# Substitutions at an antibody interface with YceD

The starting design is an antibody Fv modelled against YceD, the large ribosomal RNA subunit accumulation protein, from Oxalobacteraceae. Every structure and outcome here is a prediction, with no binding measurements behind it.

Target, possibly one domain of the protein: MDAVLDDPGEFCRKNQQREGRVKVADLERLSVVCASKSGELQWAVTGRISPSGHSQLDLTVKGRIDLICQRCLEAFSFDLDSRAAIILAGSEEAADEIEDALDDDDPTEVIVGGEKIDILVLVEDEVLLTIPLSPRHDICPDTSRLVFGEKRESPFAVLKNLKTDGNKKN

Starting design: VH: DVKLQESGGGSVKLGGSLKLSCVVSGFIGSYTLDSWVRQTPEKRLELVAVIQKKGGQTYYPDNVKGRFTISRDNAENTLYLQMSSLKSEDTALYYCARQELPLNLEIYWGQGTSVTVSS VL: DIQLTQSPASLAVSLGQRATISCRASQSVNRNDYSFLHWYQHKPGQPPKLLIKYASTLESGVPARFSGSGSGTDFTLNIHPVEEEDTATYYCQHLFLYFSTFGGGTKLEIK

Predicted starting complex, target first:
């Protein structure tokens, strides 16, 4: 079970590294959103102390997953090559302070760390965070739905449908 | 425990402008997006703006596109909605919301701030 | 896009009786043995509150008089027995990833 850090602080202080693979089928939350349970992800994590003095994990996740197109509802393949910098905070209060100090465009993530960290939870979280707002084919198999005057899909187009009178062209 | 508090609502004339604020307290680790959702007088829930944490992408439905702008200030832990060229159909109760990961049903809502657009 | 049609638009029910609210989806909302259909309660002056997730699972802290059923395209929220605090607007929601649809809402009043 090389995916568990029993002492994340030491892992970071000693600049340790780990890597591994995980099947999409073994990631329960990700499996629910994927079009199939096929696929495998490669991950790597490096510990360090950030310039601001915090324990930090640098995570990479690579692979390919099947997603459901939000326009046509058919499957498509999505390539992942994601990187995350993750600061480990000792409390929610400390996490808030660290988050507040980050620049608005700083992609660094902050989590409240326990005594142990399950790397596969971090991998699954990072993949879920990387999924686009509206995953779609570049060109859907049924392009006739893109004819001028027909509905356009978006991740939030359906909020317009709360009016019950059907949506017009967008 | 996560709390969101909207402010800045009020009465404004047609064509006017208004800026809504949403202060977020409490920590959400892996949140992915902030949004503004409004409830119309007819009780419909309508999305008005989204901003994604990763990559900073924004989305607006056509009926507000070009008139509304969502933004975020991490240092003040505050979400904004700048509204301009206001129309009568913009009268609504405006909620801010913060969502964690996709399919995570832990959507954190504010209390709402009322906007009335009068002629 | 998946569209949700709620019925009725409004409902008046006597204390202690049953309220039944329907939600119909334009396409199936099932995936991986889940129905991605959820129910919310919205009271004036309060944020929307999740009641039922995945068609039938009661959210923690929600009274057992609320129940949900259905699969695929047809879903029902039941409230039995109805109590005075149940005066609210009820919404069904489809959420998959960030792709979200709300029904038009059903206003419940206690008669």
């Amino acid at each position: 079970m090389d995916a568990v850090l029993d002492d994340p602080g030491e892992f970071c202080r000693k600049n340790q590294q780990r890597e591994g693979r995980v099947k999409v089928a073994d990631l329960e939350r990700l499996s629910v959103v994927c079009a199939s349970k096929s696929g495998e992800l490669q991950w790597a994590v490096t510990g360090r102390i950030s310039p601001s003095g915090h324990s930090q994990l640098d995570l990479t996740v690579k692979g390919r997953i099947d997603l459901i197109c939000q326009r046509c509802l058919e499957a498509f393949s999505f390539d992942l090559d994601s990187r995350a910098a993750i600061i480990l905070a000792g409390s929610e209060e400390a996490a808030d302070e660290i988050e507040d100090a980050l620049d608005d465009d700083d992609p660094t993530e902050v989590i409240v760390g326990g005594e142990k960290i399950d790397i596969l939870v971090l991998v699954e979280d990072e993949v879920l965070l990387t999924i686009p707002l509206s995953p779609r084919h570049d060109i859907c198999p049924d392009t006739s739905r893109l004819v001028f005057g027909e509905k356009r899909e978006s991740p939030f187009a359906v909020l317009k449908n709360l009016k019950t009178d059907g949506n017009k062209k967008n | 425990d996560v709390k969101l508090q909207e402010s800045g609502g009020g009465s404004v004339k047609l064509g006017g402008s208004l800026k809504l604020s949403c202060v977020v307290s409490g920590f959400i680790g892996s949140y992915t997006l902030d949004s503004w959702v409004r409830q119309t007088p007819e009780k419909r829930l309508e999305l008005v703006a989204v901003i994604q944490k990763k990559g900073g992408q924004t989305y607006y439905p056509d009926n507000v596109k070009g008139r509304f702008t969502i933004s975020r200030d991490n240092a003040e832990n505050t979400l904004y909605l700048q509204m301009s060229s206001l129309k009568s159909e913009d009268t609504a109760l405006y909620y801010c919301a913060r969502q964690e990961l996709p399919l995570n049903l832990e959507i954190y809502w504010g209390q709402g701030t009322s906007v009335t657009v009068s002629s | 896009d998946i569209q949700l049609t709620q019925s009725p638009a409004s409902l008046a029910v006597s204390l202690g009786q049953r309220a039944t609210i329907s939600c119909r989806a334009s396409q199936s909302v099932n995936r991986n043995d889940y129905s991605f259909l959820h129910w919310y309660q919205h009271k004036p002056g309060q944020p929307p509150k999740l009641l039922i997730k995945y068609a039938s699972t009661l959210e923690s802290g929600v009274p057992a008089r609320f129940s949900g059923s259905g699969s695929g395209t047809d879903f029902t929220l039941n409230i039995h027995p109805v109590e005075e605090e149940d005066t609210a607007t009820y919404y069904c929601q489809h959420l998959f990833l960030y792709f979200s649809t709300f029904g038009g809402g059903t206003k419940l009043e206690i008669k």

HC and LC mark the binder's heavy and light chains, each numbered sequentially.

HC Thr32 and HC Leu101 rest on a target helix at Leu129, while CDR-H2 and LC Tyr98 surround Leu133 in the loop beyond it. HC Leu103 and several LC side chains cover target Val32 and Val33 on another helix. HC Lys53 and HC Lys54 form salt bridges with target Glu99 and Glu126, respectively. Each round modifies the baseline, meaning the best design so far.

## Round 1: HC Y59G/LC T101G

HC Y59G/LC T101G is predicted to bind about as well as the baseline. Neither HC Tyr59 in CDR-H2 nor LC Thr101 in CDR-L3 has a consistent target contact, and neither glycine makes one. The pose shifts, but removing side chains that contribute little to the interface appears to cost little. The baseline stays.

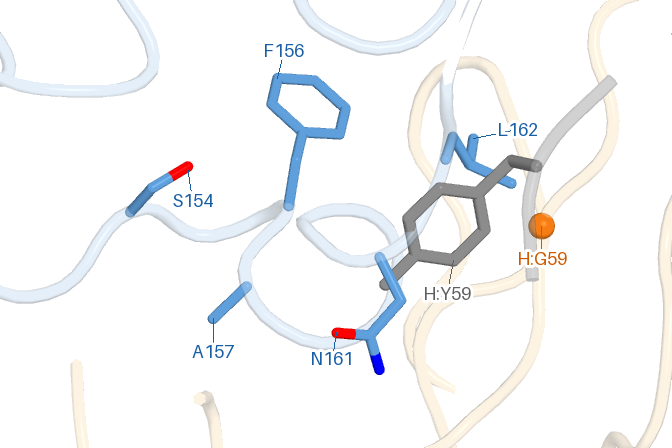
HC Y59G with target Phe156, Ala157 and Leu162, showing the old side chain in gray, the new residue in orange and the target in blue. Each close-up shows one of several predicted models, with close polar atoms joined by dashes; some don't hold up in repeat predictions, and the text doesn't count them.

## Round 2: HC L101G/LC N32Y

The predicted effect of HC L101G/LC N32Y is negative. HC Leu101 in CDR-H3 lies against target Asp125 and Leu129, and glycine has no side chain to fill that space. In CDR-L1, LC Asn32 hydrogen-bonds to the backbone of target Ser31 and Val32, whereas tyrosine only grazes Cys34.

The binder moves and HC Tyr31 takes up the contacts with target Asp125 and Leu129, but HC Gln52 leaves target Leu133. Either the missing leucine or the lost hydrogen bonding could be responsible. Both substitutions are dropped.

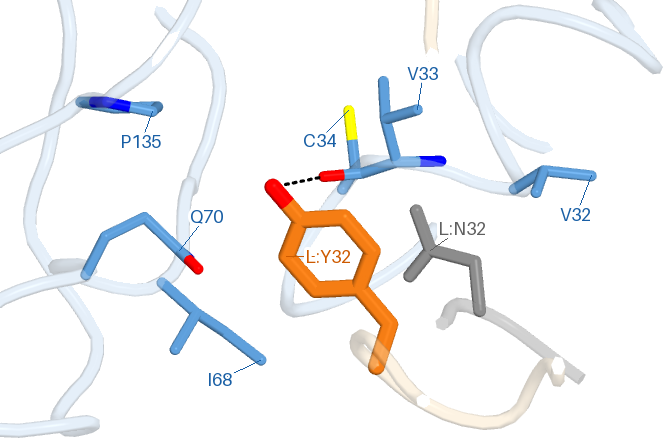
LC N32Y with target Val32, Val33 and Cys34, the old binder superposed on the new pose.

## Round 3: HC L103T/LC Y54F

HC L103T/LC Y54F is expected to be a stronger binder. HC Leu103 in CDR-H3 covers target Val32 and Val33, while the smaller threonine has no consistent contact in this model. LC position 54 in CDR-L2 makes none either, with or without its hydroxyl. The pose shifts, and LC Asn32 loses its hydrogen bond to the target Val32 backbone.

These contacts do not explain the gain. A smaller residue at HC 103 may let the Fv settle differently, but neither substitution is tested alone. Both enter the baseline.

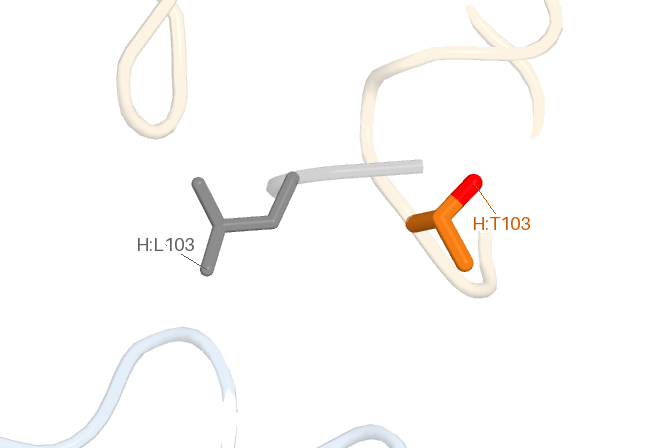
HC L103T, the old binder superposed on the new pose, with no target residue near enough to draw.

## Round 4: HC Y59R/LC L97W

HC Y59R/LC L97W is predicted to bind much worse. LC Leu97 in CDR-L3 sits among target Val33, Ile131 and Pro135. Tryptophan keeps Val33 and Ile131, trades Pro135 for Leu133, and hydrogen-bonds to the Pro132 backbone. HC Arg59 also presses against target Leu133, which the tyrosine only brushes.

The neighbors lose out as the pose changes: LC Tyr98 comes away from target Ile131, and LC Phe99 from target Leu133. Crowding by the indole, or a charge beside a hydrophobic residue, could outweigh the new contacts. Neither substitution is kept.

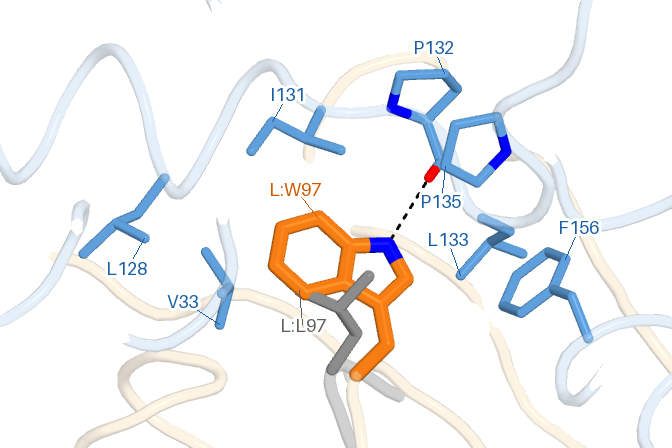
LC L97W with target Val33, Ile131, Pro132, Leu133 and Pro135.

## Round 5: HC G26D/HC T58S

HC G26D/HC T58S is expected to hurt. Before and after, HC 26 in CDR-H1 only skims target Asp96, and HC 58 in CDR-H2 only skims target Leu133. LC Phe99 gains a contact with target Ser134.

The contacts offer no clear cause. The new aspartate may be repelled by target Asp96, or the loop may need glycine's backbone freedom, though the serine cannot be ruled out. The baseline is unchanged.

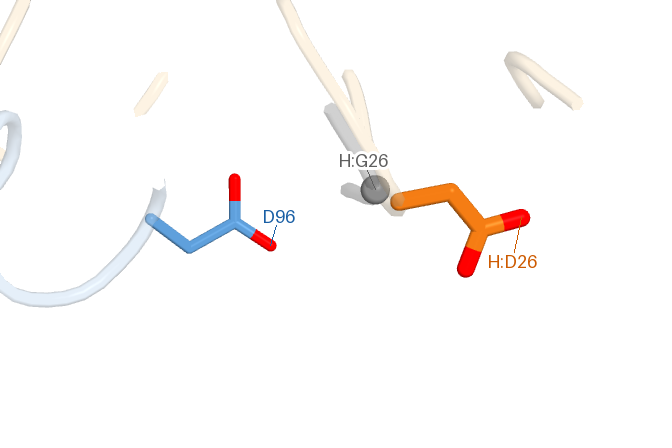
HC G26D beside target Asp96.

## Round 6: LC F96S/LC F99E

With LC F96S/LC F99E, both in CDR-L3, the binder is expected to be weaker. LC Phe96 spans target Val33 and the strand residue Ile68, and serine gives up both for a hydrogen bond to Gln70. LC Phe99 lies against target Leu133, while glutamate makes only glancing contact there and with Gln70 and Ser134.

The pose shifts, costing HC Lys53 a salt bridge with target Glu109 and HC Leu101 its contact with target Leu128. Polar side chains are probably poor replacements for rings on this largely nonpolar surface. The pair is discarded.

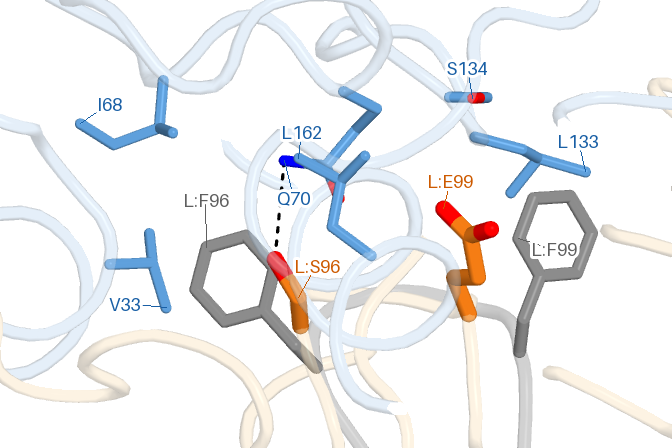
LC F96S/LC F99E with target Val33, Ile68, Gln70, Leu133 and Ser134.

## Round 7: HC S30R

The predicted effect of HC S30R is positive. HC Ser30 in CDR-H1 hardly reaches target Glu109 and Ile111, both on a strand. Arginine extends along those residues and target Leu129, forming salt bridges with target Glu109 and Glu126. HC Lys53 gives up its own bridge to that Glu109.

As the only substitution, the arginine earns the credit. It likely suits the site because its aliphatic stem covers hydrophobic residues while its charged tip meets the acids. It joins the baseline.

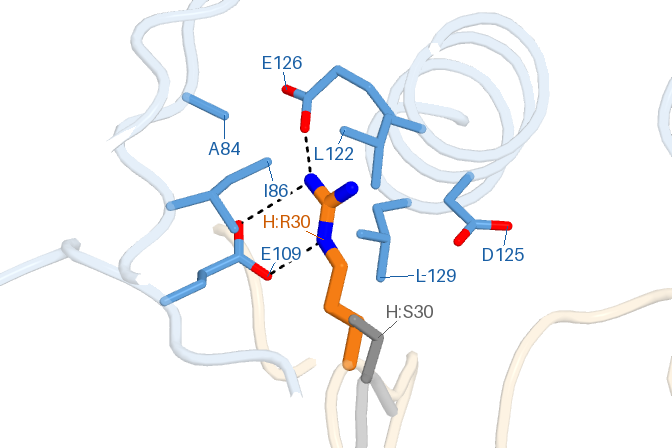
HC S30R with target Glu109, Glu126 and Leu129.

## Round 8: LC F96Y/LC F99L

LC F96Y/LC F99L is expected to help. LC Tyr96 retains the phenylalanine's contacts with target Val33 and Ile68, adds Gln70, and hydrogen-bonds to the backbone of Val33 and Ile68. LC Leu99 only brushes target Leu133, where phenylalanine contacts both Leu133 and Ser134. In the shifted pose, HC Ile28 reaches target Ala95 and LC Phe36 reaches target Val33.

Tyrosine is the more plausible source of the gain, since it adds polar anchoring without sacrificing the ring as serine does. Its effect is not isolated, however, and both substitutions carry forward.

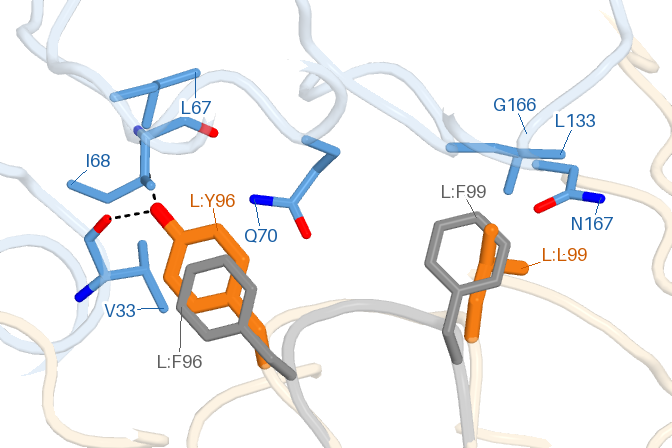
LC F96Y/LC F99L with target Val33, Ile68, Gln70 and Leu133.

## Round 9: HC E100P/LC L97N

HC E100P/LC L97N has an essentially neutral predicted effect. HC Glu100 in CDR-H3 has only a marginal contact with target Leu129, and proline has no consistent one. LC Asn97 keeps target Pro135 but loses the leucine's contacts with Val33 and Ile131.

LC Tyr98 also loses its hydrogen bond to the target Ile131 backbone. Meanwhile, HC Phe27 replaces HC Ile28 against target Ala95 and gains Glu92 and Val112, which may offset the losses. The baseline holds.

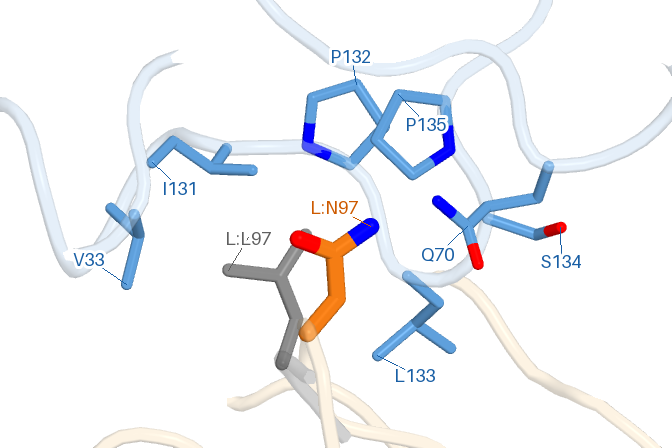
LC L97N with target Val33, Ile131 and Pro135.

## Round 10: HC Y59K/LC L97D

The prediction for HC Y59K/LC L97D is worse binding. HC Lys59 lies against target Leu133, closer than the tyrosine. LC Asp97 contacts target Gln70 in place of Val33, Ile131 and Pro135. Hydrogen bonds from LC Tyr96 to the target Ile68 backbone and from LC Tyr98 to the target Leu128 backbone disappear.

Since asparagine is tolerated in round 9, the trouble may be a charge in this hydrophobic site more than the loss of leucine. But this round also shares a positive charge at HC 59 with round 4, so the cause remains open. Neither substitution is adopted.

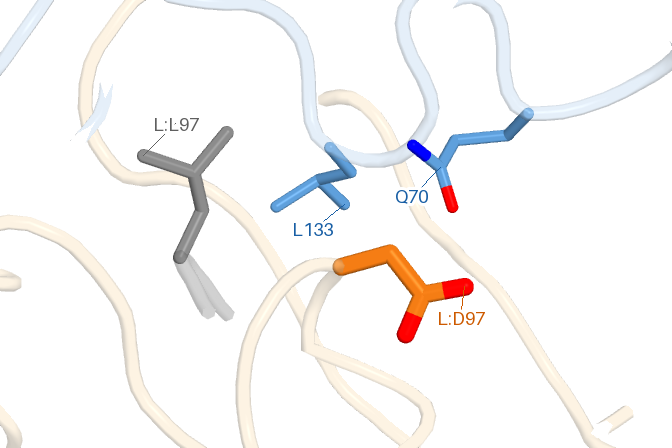
LC L97D with target Gln70 and Leu133, the old binder superposed on the new pose.

## Round 11: HC T103W

HC T103W is predicted to bind worse. In the current baseline, HC Thr103 rests against target Arg29 and Val32. Tryptophan covers Val32 and Val33 instead, and the pose changes. HC Arg30 leaves target Glu109 for salt bridges with target Glu92 and Asp96.

A large ring at this tip of CDR-H3 probably cannot fit without displacing the Fv, even though valines look like suitable partners. Threonine stays.

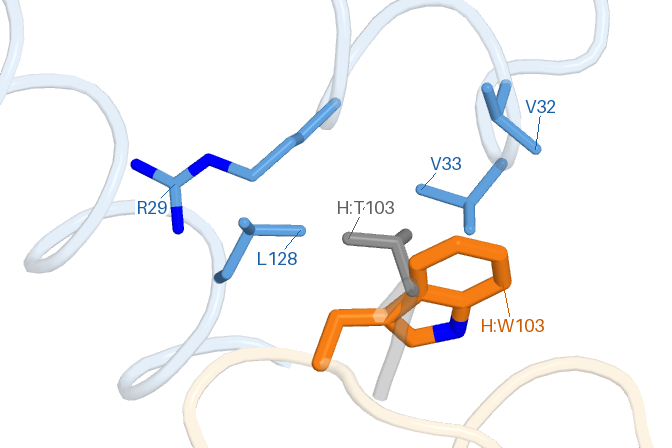
HC T103W with target Arg29, Val32, Val33 and Leu128.

## Round 12: HC T32Y/HC T103I

Little change is expected from HC T32Y/HC T103I. HC Thr32 in CDR-H1 grazes target Leu129, and tyrosine finds no consistent partner. HC Ile103 contacts target Val33 and Leu128 in place of Arg29 and Val32.

The pose moves, and HC Arg30 again swaps target Glu109 for Glu92. That swap alone is therefore unlikely to explain round 11, and tryptophan's bulk remains a reasonable suspect. The baseline is retained.

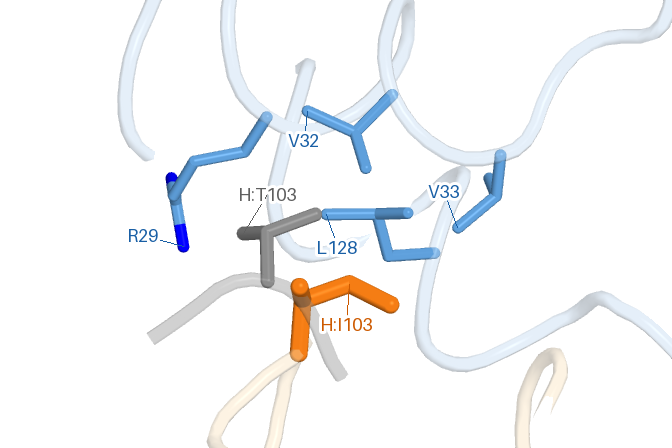
HC T103I with target Arg29, Val32, Val33 and Leu128.

## Round 13: LC Y98E

LC Y98E is predicted to bind about the same. LC Tyr98 in CDR-L3 hydrogen-bonds to the backbone of target Leu128 and Ile131 and lies along Ile131, Pro132 and Leu133. Glutamate keeps only Leu133. HC Lys54 also loses contact with target Arg83 and Thr130, while HC Phe27 gains target Glu92, Ala95 and Val112.

The contacts do not readily explain this tolerance, although the HC Phe27 gains may compensate. A well-connected residue need not be indispensable. With no advantage for glutamate, tyrosine remains.

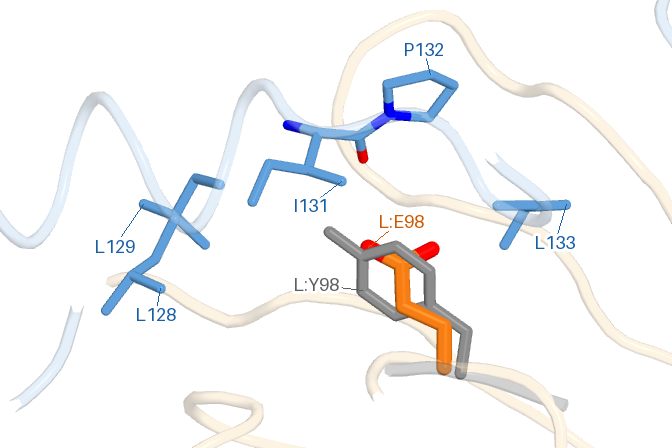
LC Y98E with target Leu128, Ile131, Pro132 and Leu133.

## Round 14: HC I28V/HC T32L

HC I28V/HC T32L is expected neither to help nor to hurt. In CDR-H1, HC Val28 keeps the isoleucine's contacts with target Glu92 and Ala95 but falls short of Asp96. HC Leu32 sits more firmly against target Leu129 than threonine does. The small loss and gain may cancel, or neither may matter much. The baseline stands.

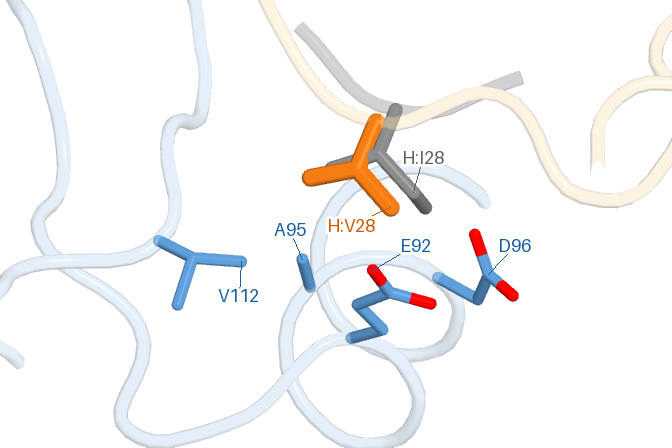
HC I28V with target Glu92, Ala95, Asp96 and Val112.

## The resulting design

The best design is the one from round 8, carrying HC S30R/HC L103T/LC Y54F/LC F96Y/LC F99L. It is predicted to bind far better than the start, and its interface is modelled with confidence.

Final design: VH: DVKLQESGGGSVKLGGSLKLSCVVSGFIGRYTLDSWVRQTPEKRLELVAVIQKKGGQTYYPDNVKGRFTISRDNAENTLYLQMSSLKSEDTALYYCARQELPTNLEIYWGQGTSVTVSS VL: DIQLTQSPASLAVSLGQRATISCRASQSVNRNDYSFLHWYQHKPGQPPKLLIKFASTLESGVPARFSGSGSGTDFTLNIHPVEEEDTATYYCQHLYLYLSTFGGGTKLEIK

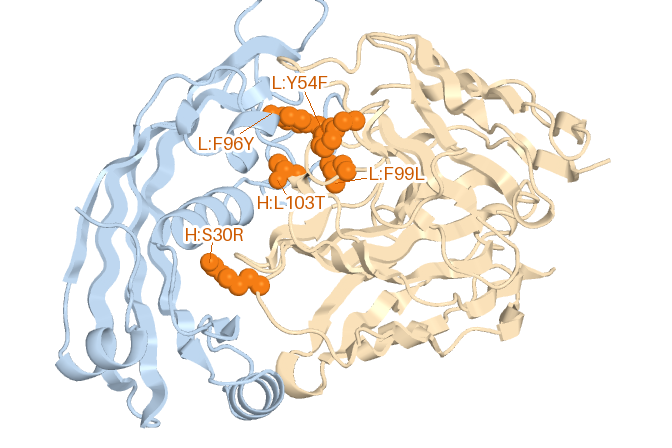
The final complex, with the target pale blue, the binder pale orange and side chains that differ from the start as orange spheres.

## What this target wants from a binder

The predictions favor a long, positive side chain at HC 30, where arginine meets target Glu109 and Glu126 while covering Ile111 and Leu129. They also favor a ring at LC 96 over target Val33 and Ile68, apparently best as a tyrosine that can bond to the backbone. At HC 103, a modest side chain such as threonine suits the helix around target Val32.

The rest of the modelled interface relies on hydrophobic cover and backbone hydrogen bonds. HC Leu101 covers target Leu128 and Leu129, CDR-H2 surrounds target Leu133, and LC Asn32 bonds to the target Cys34 backbone. LC Leu97 and LC Tyr98 line target Ile131, though each can be replaced in at least one design without a predicted penalty.

The clearest thing to avoid is tryptophan at HC 103. Paired substitutions also argue, less directly, against tryptophan or aspartate at LC 97, a positive charge at HC 59, an acid at HC 26, replacing HC Leu101 and LC Asn32 together, and trading the LC 96 and LC 99 side chains for polar ones.